User: The target is an isochorismatase-like domain-containing protein, and the binder is a nanobody.

Target sequence: MHQSYIPTEALDRVAWMRGGHHKIIVNPARTAHIVVDLQVGFMGEGALLEIPIARGIVENVNRVSRALRSAEGTIAYVQYKFDPDEPHHWGSHYDRMTPDAVERIRAAFTVDAEQHALWPGLDIQPEDLIVPKTRWSAFIPGTCDLGSLLKARGIDTLVVTGTTTNCCCESTMRDAMQMGYHVLFVQDGNATRGDAVHNASLANMLLFGDVVTADEAISRIEAGQHSEAA

Starting nanobody: EVQLVESGGGLVQPGGSLRLSCTTSTSDITKYRFGWYRQAPGKQRELVASIYGEFLTAYADSMKGRFTISRDNARNTVFLEMNNLTTEDTAVYYCNALRQGEDGRISNYWGQGTQVTVSS

Here is the predicted structure of the unmutated complex.
């Protein structure tokens, strides 16, 4: 796991607006745990886009999933795939890559490729959603069904874990908040290459929701589960 | 549709061993993530071990070193070897097969389970 640290300057930027009173309240029945791109291609030893430290977050991801599932919340595993046929060509990304890099990503993240598979250590249950996406954010129109699936379930609150902290996870949280979701970002349930990049992303996420530990996320889920007025 | 049939459960004394088998109807066994899960009375179902491809395995922390998942592609069978069993290993054990197809469709199949009882 990362050695997490949020600089005091980042905390001070939000302190005057919130005053410490506006922590996100979790109603588990309206909450989804979004597990972003925990796939062999990011997690496996020797994988194309390996993040070695990400193997250390899996138990925290599973703990959050189990707590929320116990409280009748929703679990969604978001799974990146390469799809050159999507209705909106992604030239702003692919035009900046060498043909070799594009081919290696295509080969690794085509469906049924070994590296595309969800990480074997994930505690996936029959009621859980598995949602493919082709962009970094899970909320880009025409590229992922996550938004419609969450709306159909009356979800208004997200807990975000996965890889990478600063790319797919951050992008997803930024979009989710601007779409009206309350978002908890789990600092010891997200991973990227290097603590400095991870911590910069945590500082950014303060503007978009709550940055919490897995223990704090679970505590809020359990508190909401015991609320009979909800 | 893939069918999964578990076998090899039963009654065993503490410290004993069992080998569970999951026979699958698919000949395309390498394209699935197979998992062994268990559900003890009054508890949530939990992942015990999983295997994808030839050598990608994972284990729940509490089972590490005691349990081994393996696969026999020629027999379309996934195994769970369980050693040094304790009464806390008493549960129904389920086999799971998971795959995203080329069309994006998710296939998530479960067996009916096999009982493992560790007592006396």
């Amino acid at each position: 796991m990362h050695q997490s640290y949020i600089p005091t300057e980042a905390l001070d930027r939000v302190a005057w607006m919130r005053g410490g009173h506006h922590k996100i309240i979790v109603n588990p029945a309206r909450t989804a745990h979004i597990v972003v791109d925990l796939q062999v291609g990011f997690m496996g030893e020797g994988a194309l886009l390996e993040i070695p430290i990400a193997r250390g977050i899996v138990e925290n991801v599973n703990r959050v999933s189990r707590a929320l599932r116990s409280a009748e919340g929703t679990i969604a595993y978001v799974q990146y795939k390469f799809d050159p046929d999507e209705p909106h060509h992604w030239g702003s990304h692919y035009d900046r890559m060498t043909p070799d890099a594009v081919e290696r990503i295509r080969a690794a993240f085509t469906v049924d490729a070994e590296q595309h598979a969800l990480w074997p250590g994930l505690d996936i249950q029959p009621e859980d959603l598995i949602v493919p996406k082709t962009r970094w954010s899970a909320f880009i129109p025409g590229t992922c069904d996550l938004g419609s699936l969450l709306k159909a379930r009356g979800i208004d609150t997200l807990v975000v874990t996965g890889t990478t902290t600063n790319c797919c996870c951050e992008s997803t949280m930024r979009d989710a908040m601007q779409m009206g979701y309350h978002v908890l970002f789990v600092q010891d349930g997200n991973a990227t290459r290097g603590d400095a990049v991870h911590n910069a992303s945590l500082a950014n996420m303060l503007l978009f929701g709550d940055v919490v530990t897995a223990d704090e996320a679970i505590s809020r889920i359990e508190a909401g589960q015991h609320s009979e007025a909800a | 549709e893939v069918q999964l049939v578990e076998s090899g459960g039963g009654l065993v004394q503490p410290g004993g061993s069992l080998r569970l088998s999951c026979t699958t109807s698919t000949s395309d066994i390498t394209k699935y993530r197979f998992g062994w899960y268990r559900q003890a009375p009054g508890k949530q179902r939990e992942l015990v071990a999983s295997i994808y491809g030839e050598f990608l395995t994972a284990y729940a922390d509490s089972m590490k070193g005691r349990f081994t998942i393996s696969r026999d592609n020629a027999r379309n069978t996934v195994f769970l070897e369980m050693n040094n069993l304790t009464t806390e290993d008493t549960a129904v054990y389920y086999c799971n097969a998971l795959r995203q197809g080329e069309d994006g469709r998710i296939s998530n199949y479960w067996g009916q389970g096999t009982q493992v009882t560790v007592s006396s």

Where do they meet?

Model: The site centres on a target loop from Trp119 to Pro126, with target residues Val40, Val111, Asp112, Glu114 and Ile130 nearby. The nanobody reaches it with both its CDR loops and its framework. Numbering is sequential along each chain, with no antibody scheme. All structures and binding effects here are computed; none of these binders has been made or tested.

User: What does the binder swap Ser50→Pro do?

Model: Ser50, in CDR2, rests against target Pro120 and hydrogen-bonds to its backbone. The design is predicted to bind far worse than its parent, the best design so far. No reliable pose emerges. Proline lacks the hydroxyl and may also distort the binder's backbone.

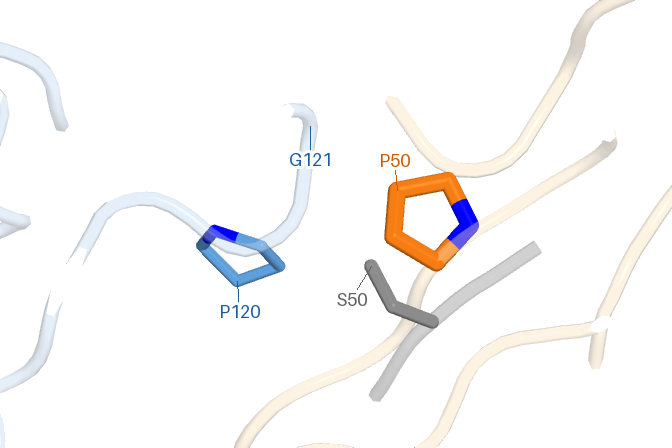
Ser50→Pro beside target Pro120 and Gly121, with the old side chain gray, the new one orange and target residues blue. In every panel, a dashed line is a polar contact in that particular model; a bond that most other predictions lack is treated as absent in the text.

User: And Ser50→Asn?

Model: This replaces the same hydroxyl at target Pro120. The predicted effect is strongly negative, and the binder cannot be placed with confidence. Asparagine can donate hydrogen bonds, so polarity alone seems insufficient.

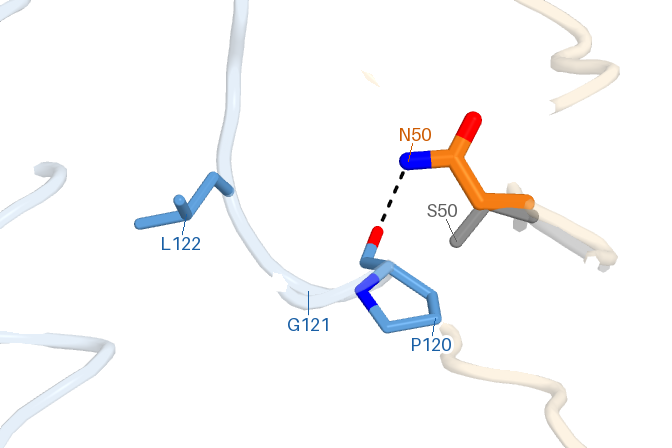
Ser50→Asn with target Pro120, Gly121 and Leu122.

User: What about Gly101→Asp in CDR3?

Model: Gly101 only grazes target Val111. The prediction is essentially unchanged, so the parent stays. Aspartate also just brushes Val111, apparently finding no partner for its charge. Binder Arg45 and Trp110 lose their packing against target Gln125 at little evident cost.

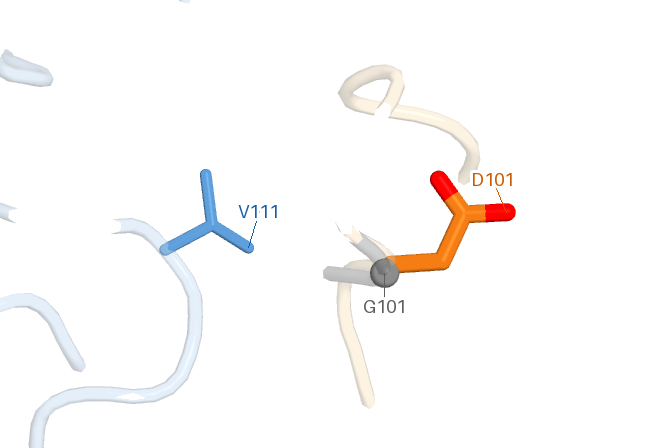
Gly101→Asp near target Val111.

User: How does Ser50→Arg fare?

Model: The parent's serine bonds to the backbone of target Pro120. This design comes out far behind in the prediction, with no dependable pose. Arginine is probably too large for the space.

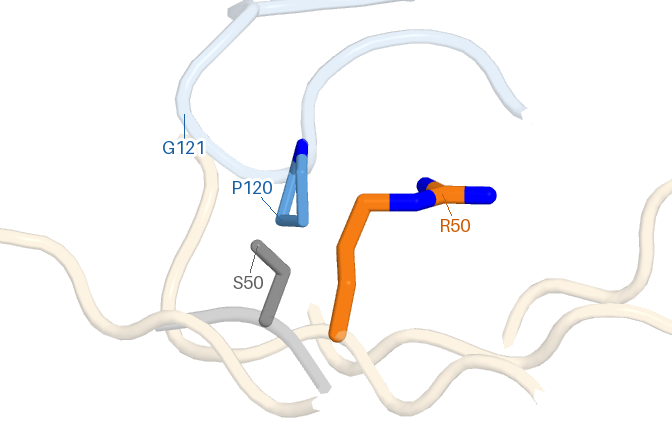
Ser50→Arg beside target Pro120 and Gly121.

User: And Ser50→Val?

Model: Again the swap replaces the serine lying against target Pro120. The design is predicted to bind worse, and its placement is uncertain. Valine is fairly small, which may limit the damage, but its side chain cannot hydrogen-bond.

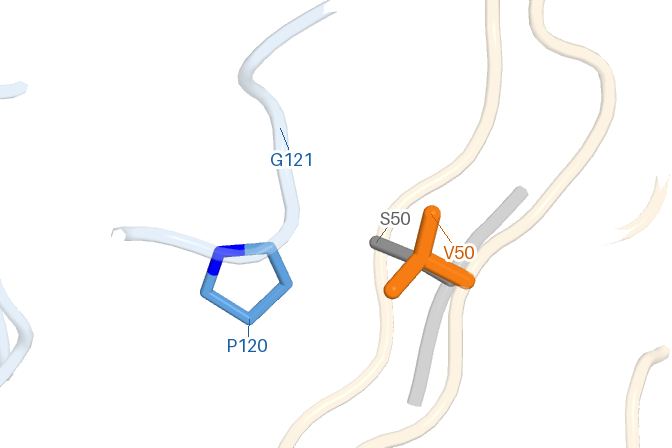
Ser50→Val with target Pro120 and Gly121.

User: What happens with Glu102→Gly?

Model: Glu102, in CDR3, sits near target Asp112, another negative charge. The design comes out level in the prediction and is not kept. Glycine makes only glancing contact with target Val111 and Asp112. Perhaps the repulsion is weak, or added flexibility offsets its removal.

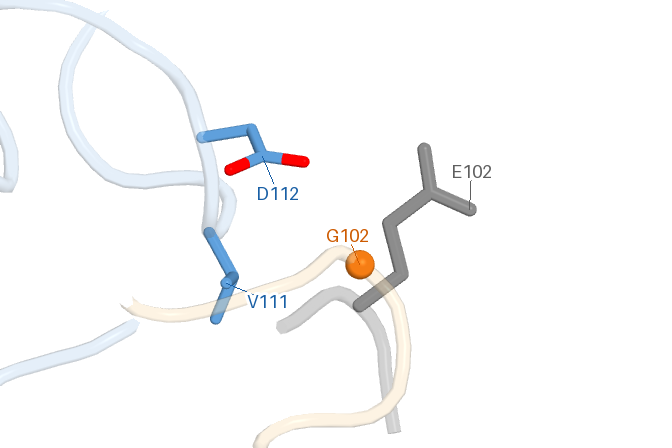
Glu102→Gly near target Val111 and Asp112.

User: What about Glu54→Ser?

Model: Glu54, in CDR2, has no consistent contact with the target. The design is predicted to bind far better and becomes the parent. Ser54 hydrogen-bonds to target Glu114 through both backbone and side chain. A small donor probably suits that carboxylate much better than another acid does. Elsewhere, binder Gln100 gains a hydrogen bond to target Gln79, while binder Leu98 stops packing against target Ile130, as do binder Arg45 and Trp110 against target Gln125.

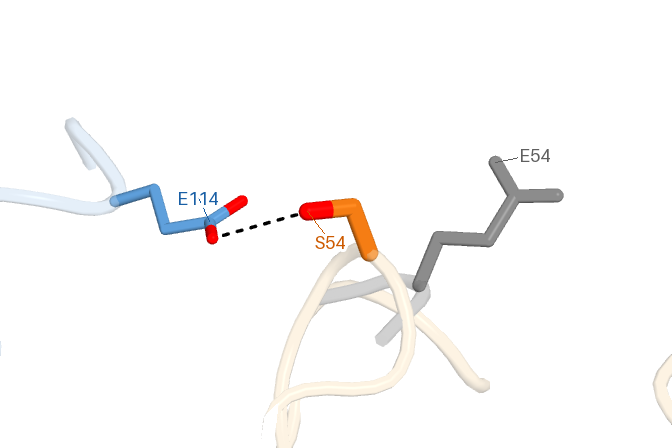
Glu54→Ser beside target Glu114.

User: On that parent, what does Gly101→Pro do?

Model: Gly101 still just skims target Val111. The predicted effect is negative, so glycine stays. Proline has the same faint contact, which leaves the result unexplained, though its ring may restrict the shape of CDR3.

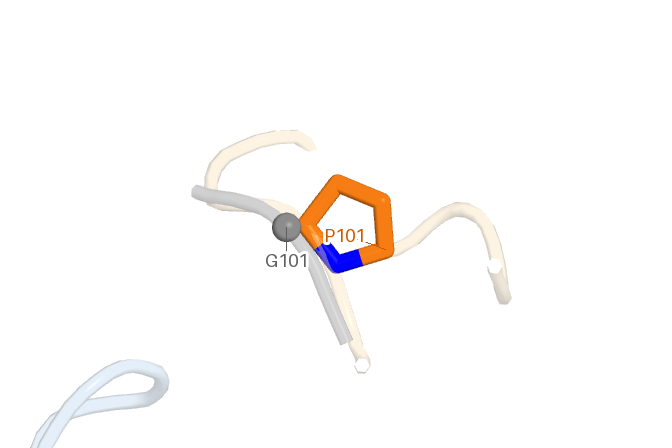
Gly101→Pro, with no target residue close enough to draw.

User: And Tyr52→Lys?

Model: Tyr52, in CDR2, lies against target Glu114, Ala117 and Pro120. The design falls far behind in the prediction and has no trustworthy pose. Although lysine could in principle pair with Glu114, a flexible chain seems a poor substitute for a broad ring.

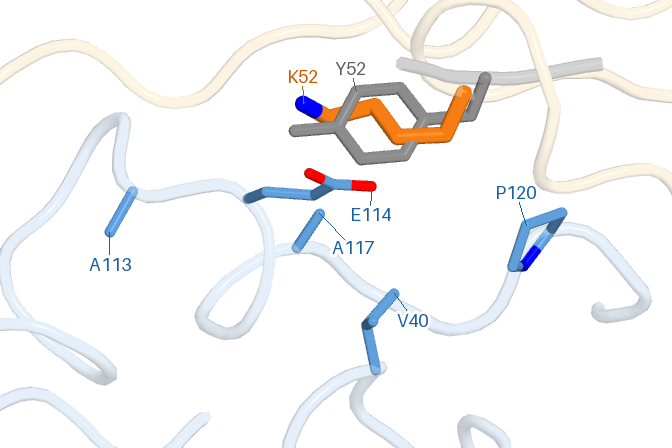
Tyr52→Lys among target Val40, Ala113, Glu114, Ala117 and Pro120.

User: How about Arg99→Leu in CDR3?

Model: Arg99 forms a salt bridge with target Asp112. Predicted binding stays about the same, and the parent is retained. Leucine finds no lasting contact. Binder Leu47 also loses its backbone hydrogen bond to target Asp123, and binder Ala58 its contact with target Pro120. The salt bridge apparently adds little, as is common when water competes for the charges.

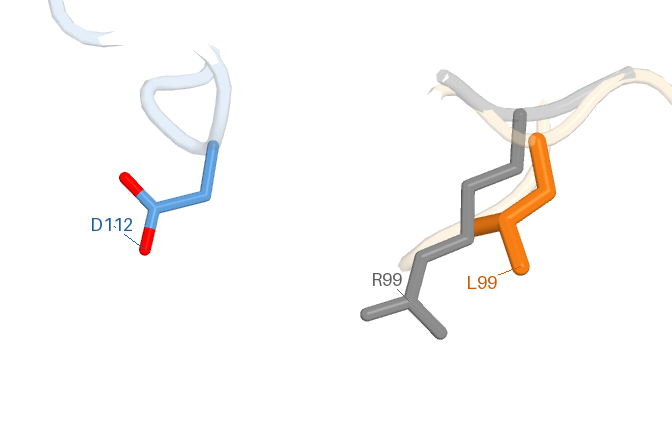
Arg99→Leu near target Asp112.

User: What does Ser50→Asp give?

Model: Ser50 touches target Pro120 and bonds to its backbone. The design is predicted to bind much worse. Aspartate still touches Pro120 but bonds to the backbone of target Gly121 instead. Binder Arg33 loses its hydrogen bond and packing with Pro120, and binder Leu56 loses contact with target Trp119. Together, the swaps here suggest that both serine's small size and its hydroxyl matter.

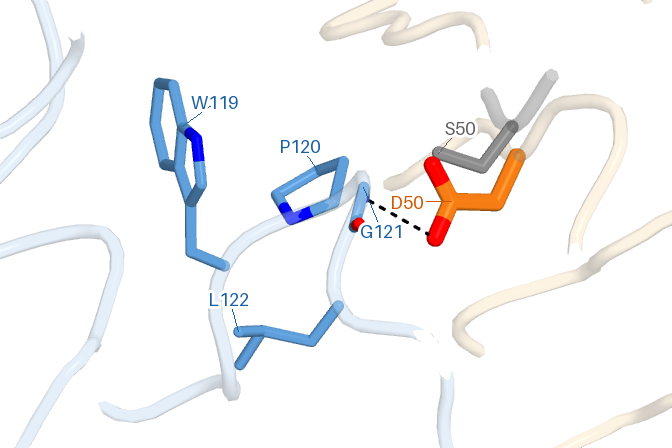
Ser50→Asp with target Trp119, Pro120, Gly121 and Leu122.

User: And Leu56→Ile?

Model: In the parent, this CDR2 leucine nestles against target Val40, Trp119 and Pro120. The design comes out ahead in the prediction and is the new parent. Isoleucine keeps those contacts and adds target Glu114, although binder Ala58 no longer meets Pro120. Branching closer to the backbone may fit this largely nonpolar patch more snugly.

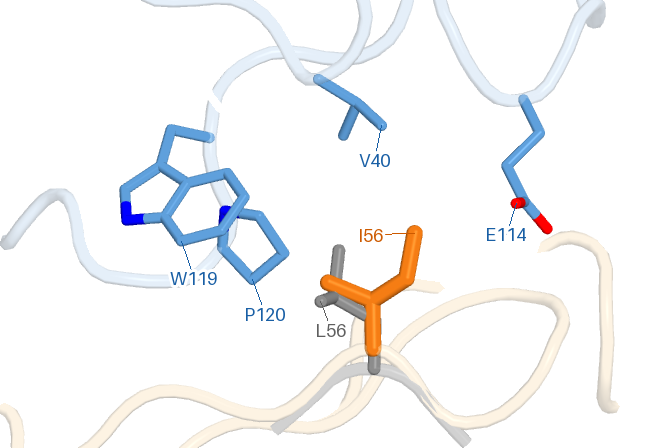
Leu56→Ile among target Val40, Glu114, Trp119 and Pro120.

User: What about Asn108→Phe?

Model: Asn108, in CDR3, hardly reaches target Pro126. The predicted effect is positive, and the swap is carried forward. Phenylalanine lies against target Gln125 and Pro126, plausibly covering surface that asparagine leaves open.

The framework contacts shift too. Binder Tyr37 trades its hydrogen bond to the backbone of target Ile124 for one to target Asp123. Binder Gln44 switches from the backbone of target Arg66 to target Ser70, and binder Arg45 loses its backbone bond to Gln125.

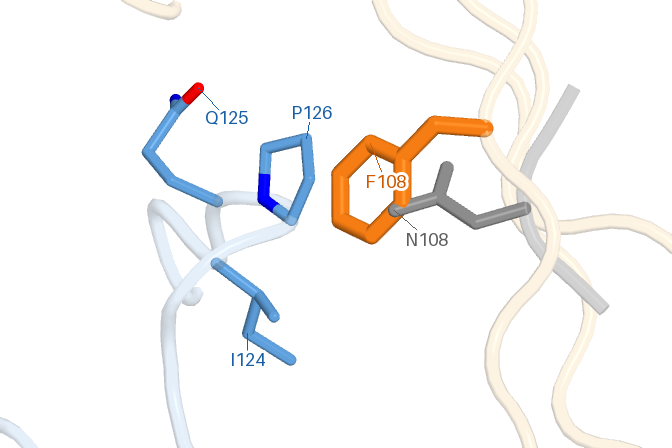
Asn108→Phe beside target Ile124, Gln125 and Pro126.

User: How does Leu98→Ile do?

Model: Leu98, in CDR3, now rests on target Ile124. The predicted effect is neutral, so leucine stays. Isoleucine makes only marginal contact with Ile124, suggesting that close packing here is not decisive.

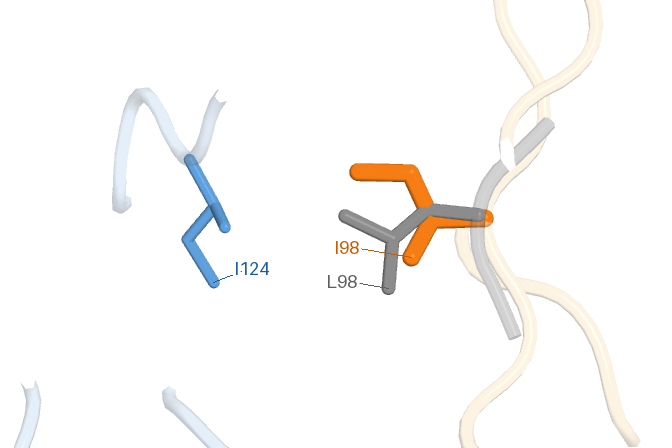
Leu98→Ile near target Ile124.

User: And Arg33→Ser in CDR1?

Model: Arg33 hydrogen-bonds to the backbone of target Pro120 and Leu122 and leans on Pro120. This design is predicted to bind far worse. Serine scarcely contacts Pro120 and is probably too short to reach the carbonyls. Binder Tyr37 also loses its bond to target Asp123, and binder Leu98 its packing with target Ile124.

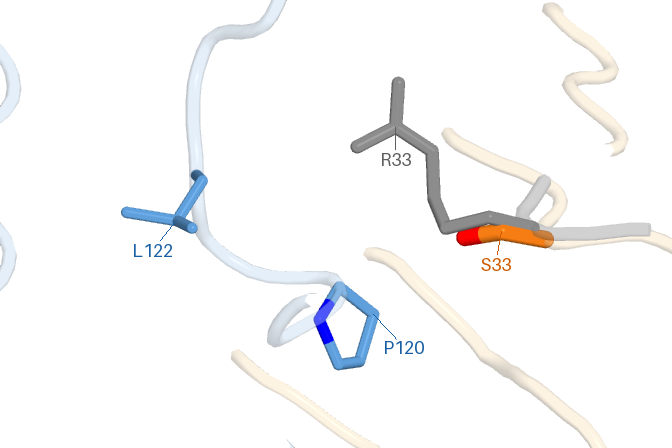
Arg33→Ser with target Pro120 and Leu122.

User: What does Thr57→Leu do?

Model: Thr57, in CDR2, lightly brushes target Trp119. The predicted effect is large and negative. Leucine does pack against target Trp119 and Pro120, but binder Ala58 loses contact with Trp119, and binder Tyr37 and Gln44 lose their bonds to target Asp123 and Ser70. The extra bulk may nudge the whole nanobody out of position.

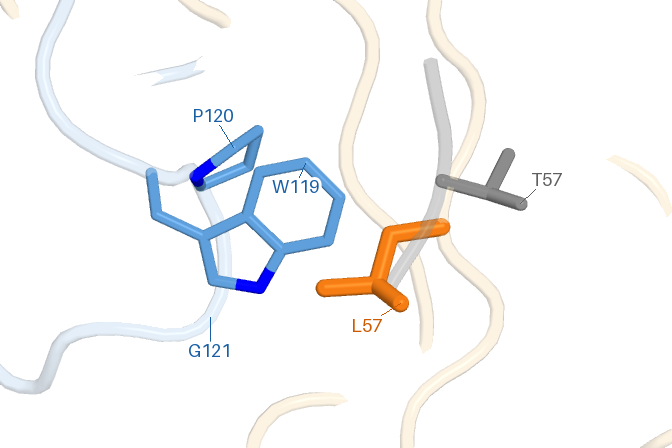
Thr57→Leu beside target Trp119, Pro120 and Gly121.

User: And Tyr52→Phe?

Model: Tyr52 contacts target Glu114, Ala117 and Pro120. The design roughly ties with the parent in the prediction and is not adopted. Phenylalanine keeps Ala117 and Pro120 but gives up Glu114. Set beside the lysine result, this suggests that the ring matters more than the hydroxyl.

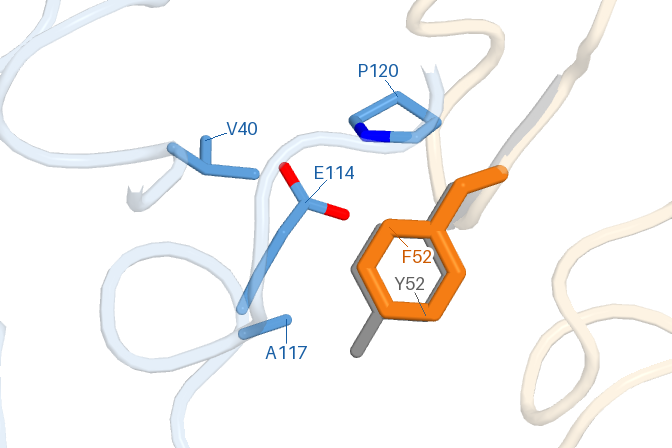
Tyr52→Phe among target Val40, Glu114, Ala117 and Pro120.

User: Which design is best overall?

Model: The one carrying Glu54→Ser, Leu56→Ile and Asn108→Phe. It is predicted to bind far better than the starting nanobody, and its interface is modelled with confidence.

Final sequence: EVQLVESGGGLVQPGGSLRLSCTTSTSDITKYRFGWYRQAPGKQRELVASIYGSFITAYADSMKGRFTISRDNARNTVFLEMNNLTTEDTAVYYCNALRQGEDGRISFYWGQGTQVTVSS

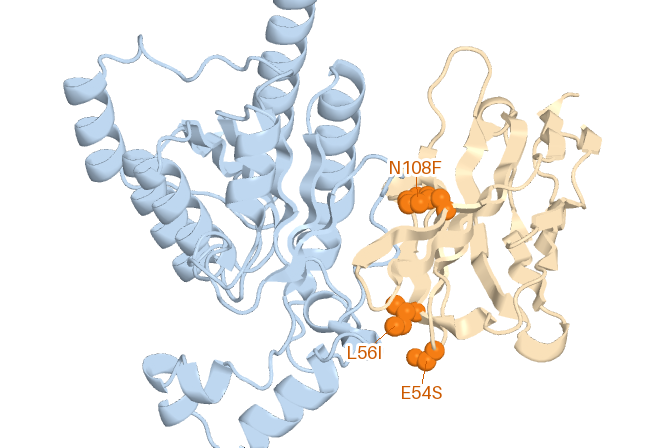
The whole final complex, with the target pale blue, the binder pale orange and the side chains that differ from the start as orange spheres.

User: What does this target want from a binder?

Model: The predictions favor hydrogen-bond donors that meet the target's backbone around Pro120 and Leu122: a long arginine at binder position 33 and a small serine at 50. Around them, they favor an aromatic ring at binder position 52, a small donor at 54 facing target Glu114, isoleucine at 56 against target Val40 and Trp119, and phenylalanine at 108 over target Gln125 and Pro126.

They are largely indifferent to the swaps tried at binder positions 98, 99 and 102, so adjusting charge near target Asp112 seems to offer little. In the binder, they argue against replacing Ser50, shortening Arg33, keeping an acid at 54, or placing lysine at 52, leucine at 57 or proline at 101. Added packing can help or harm in these predictions, so it needs judging across the whole interface.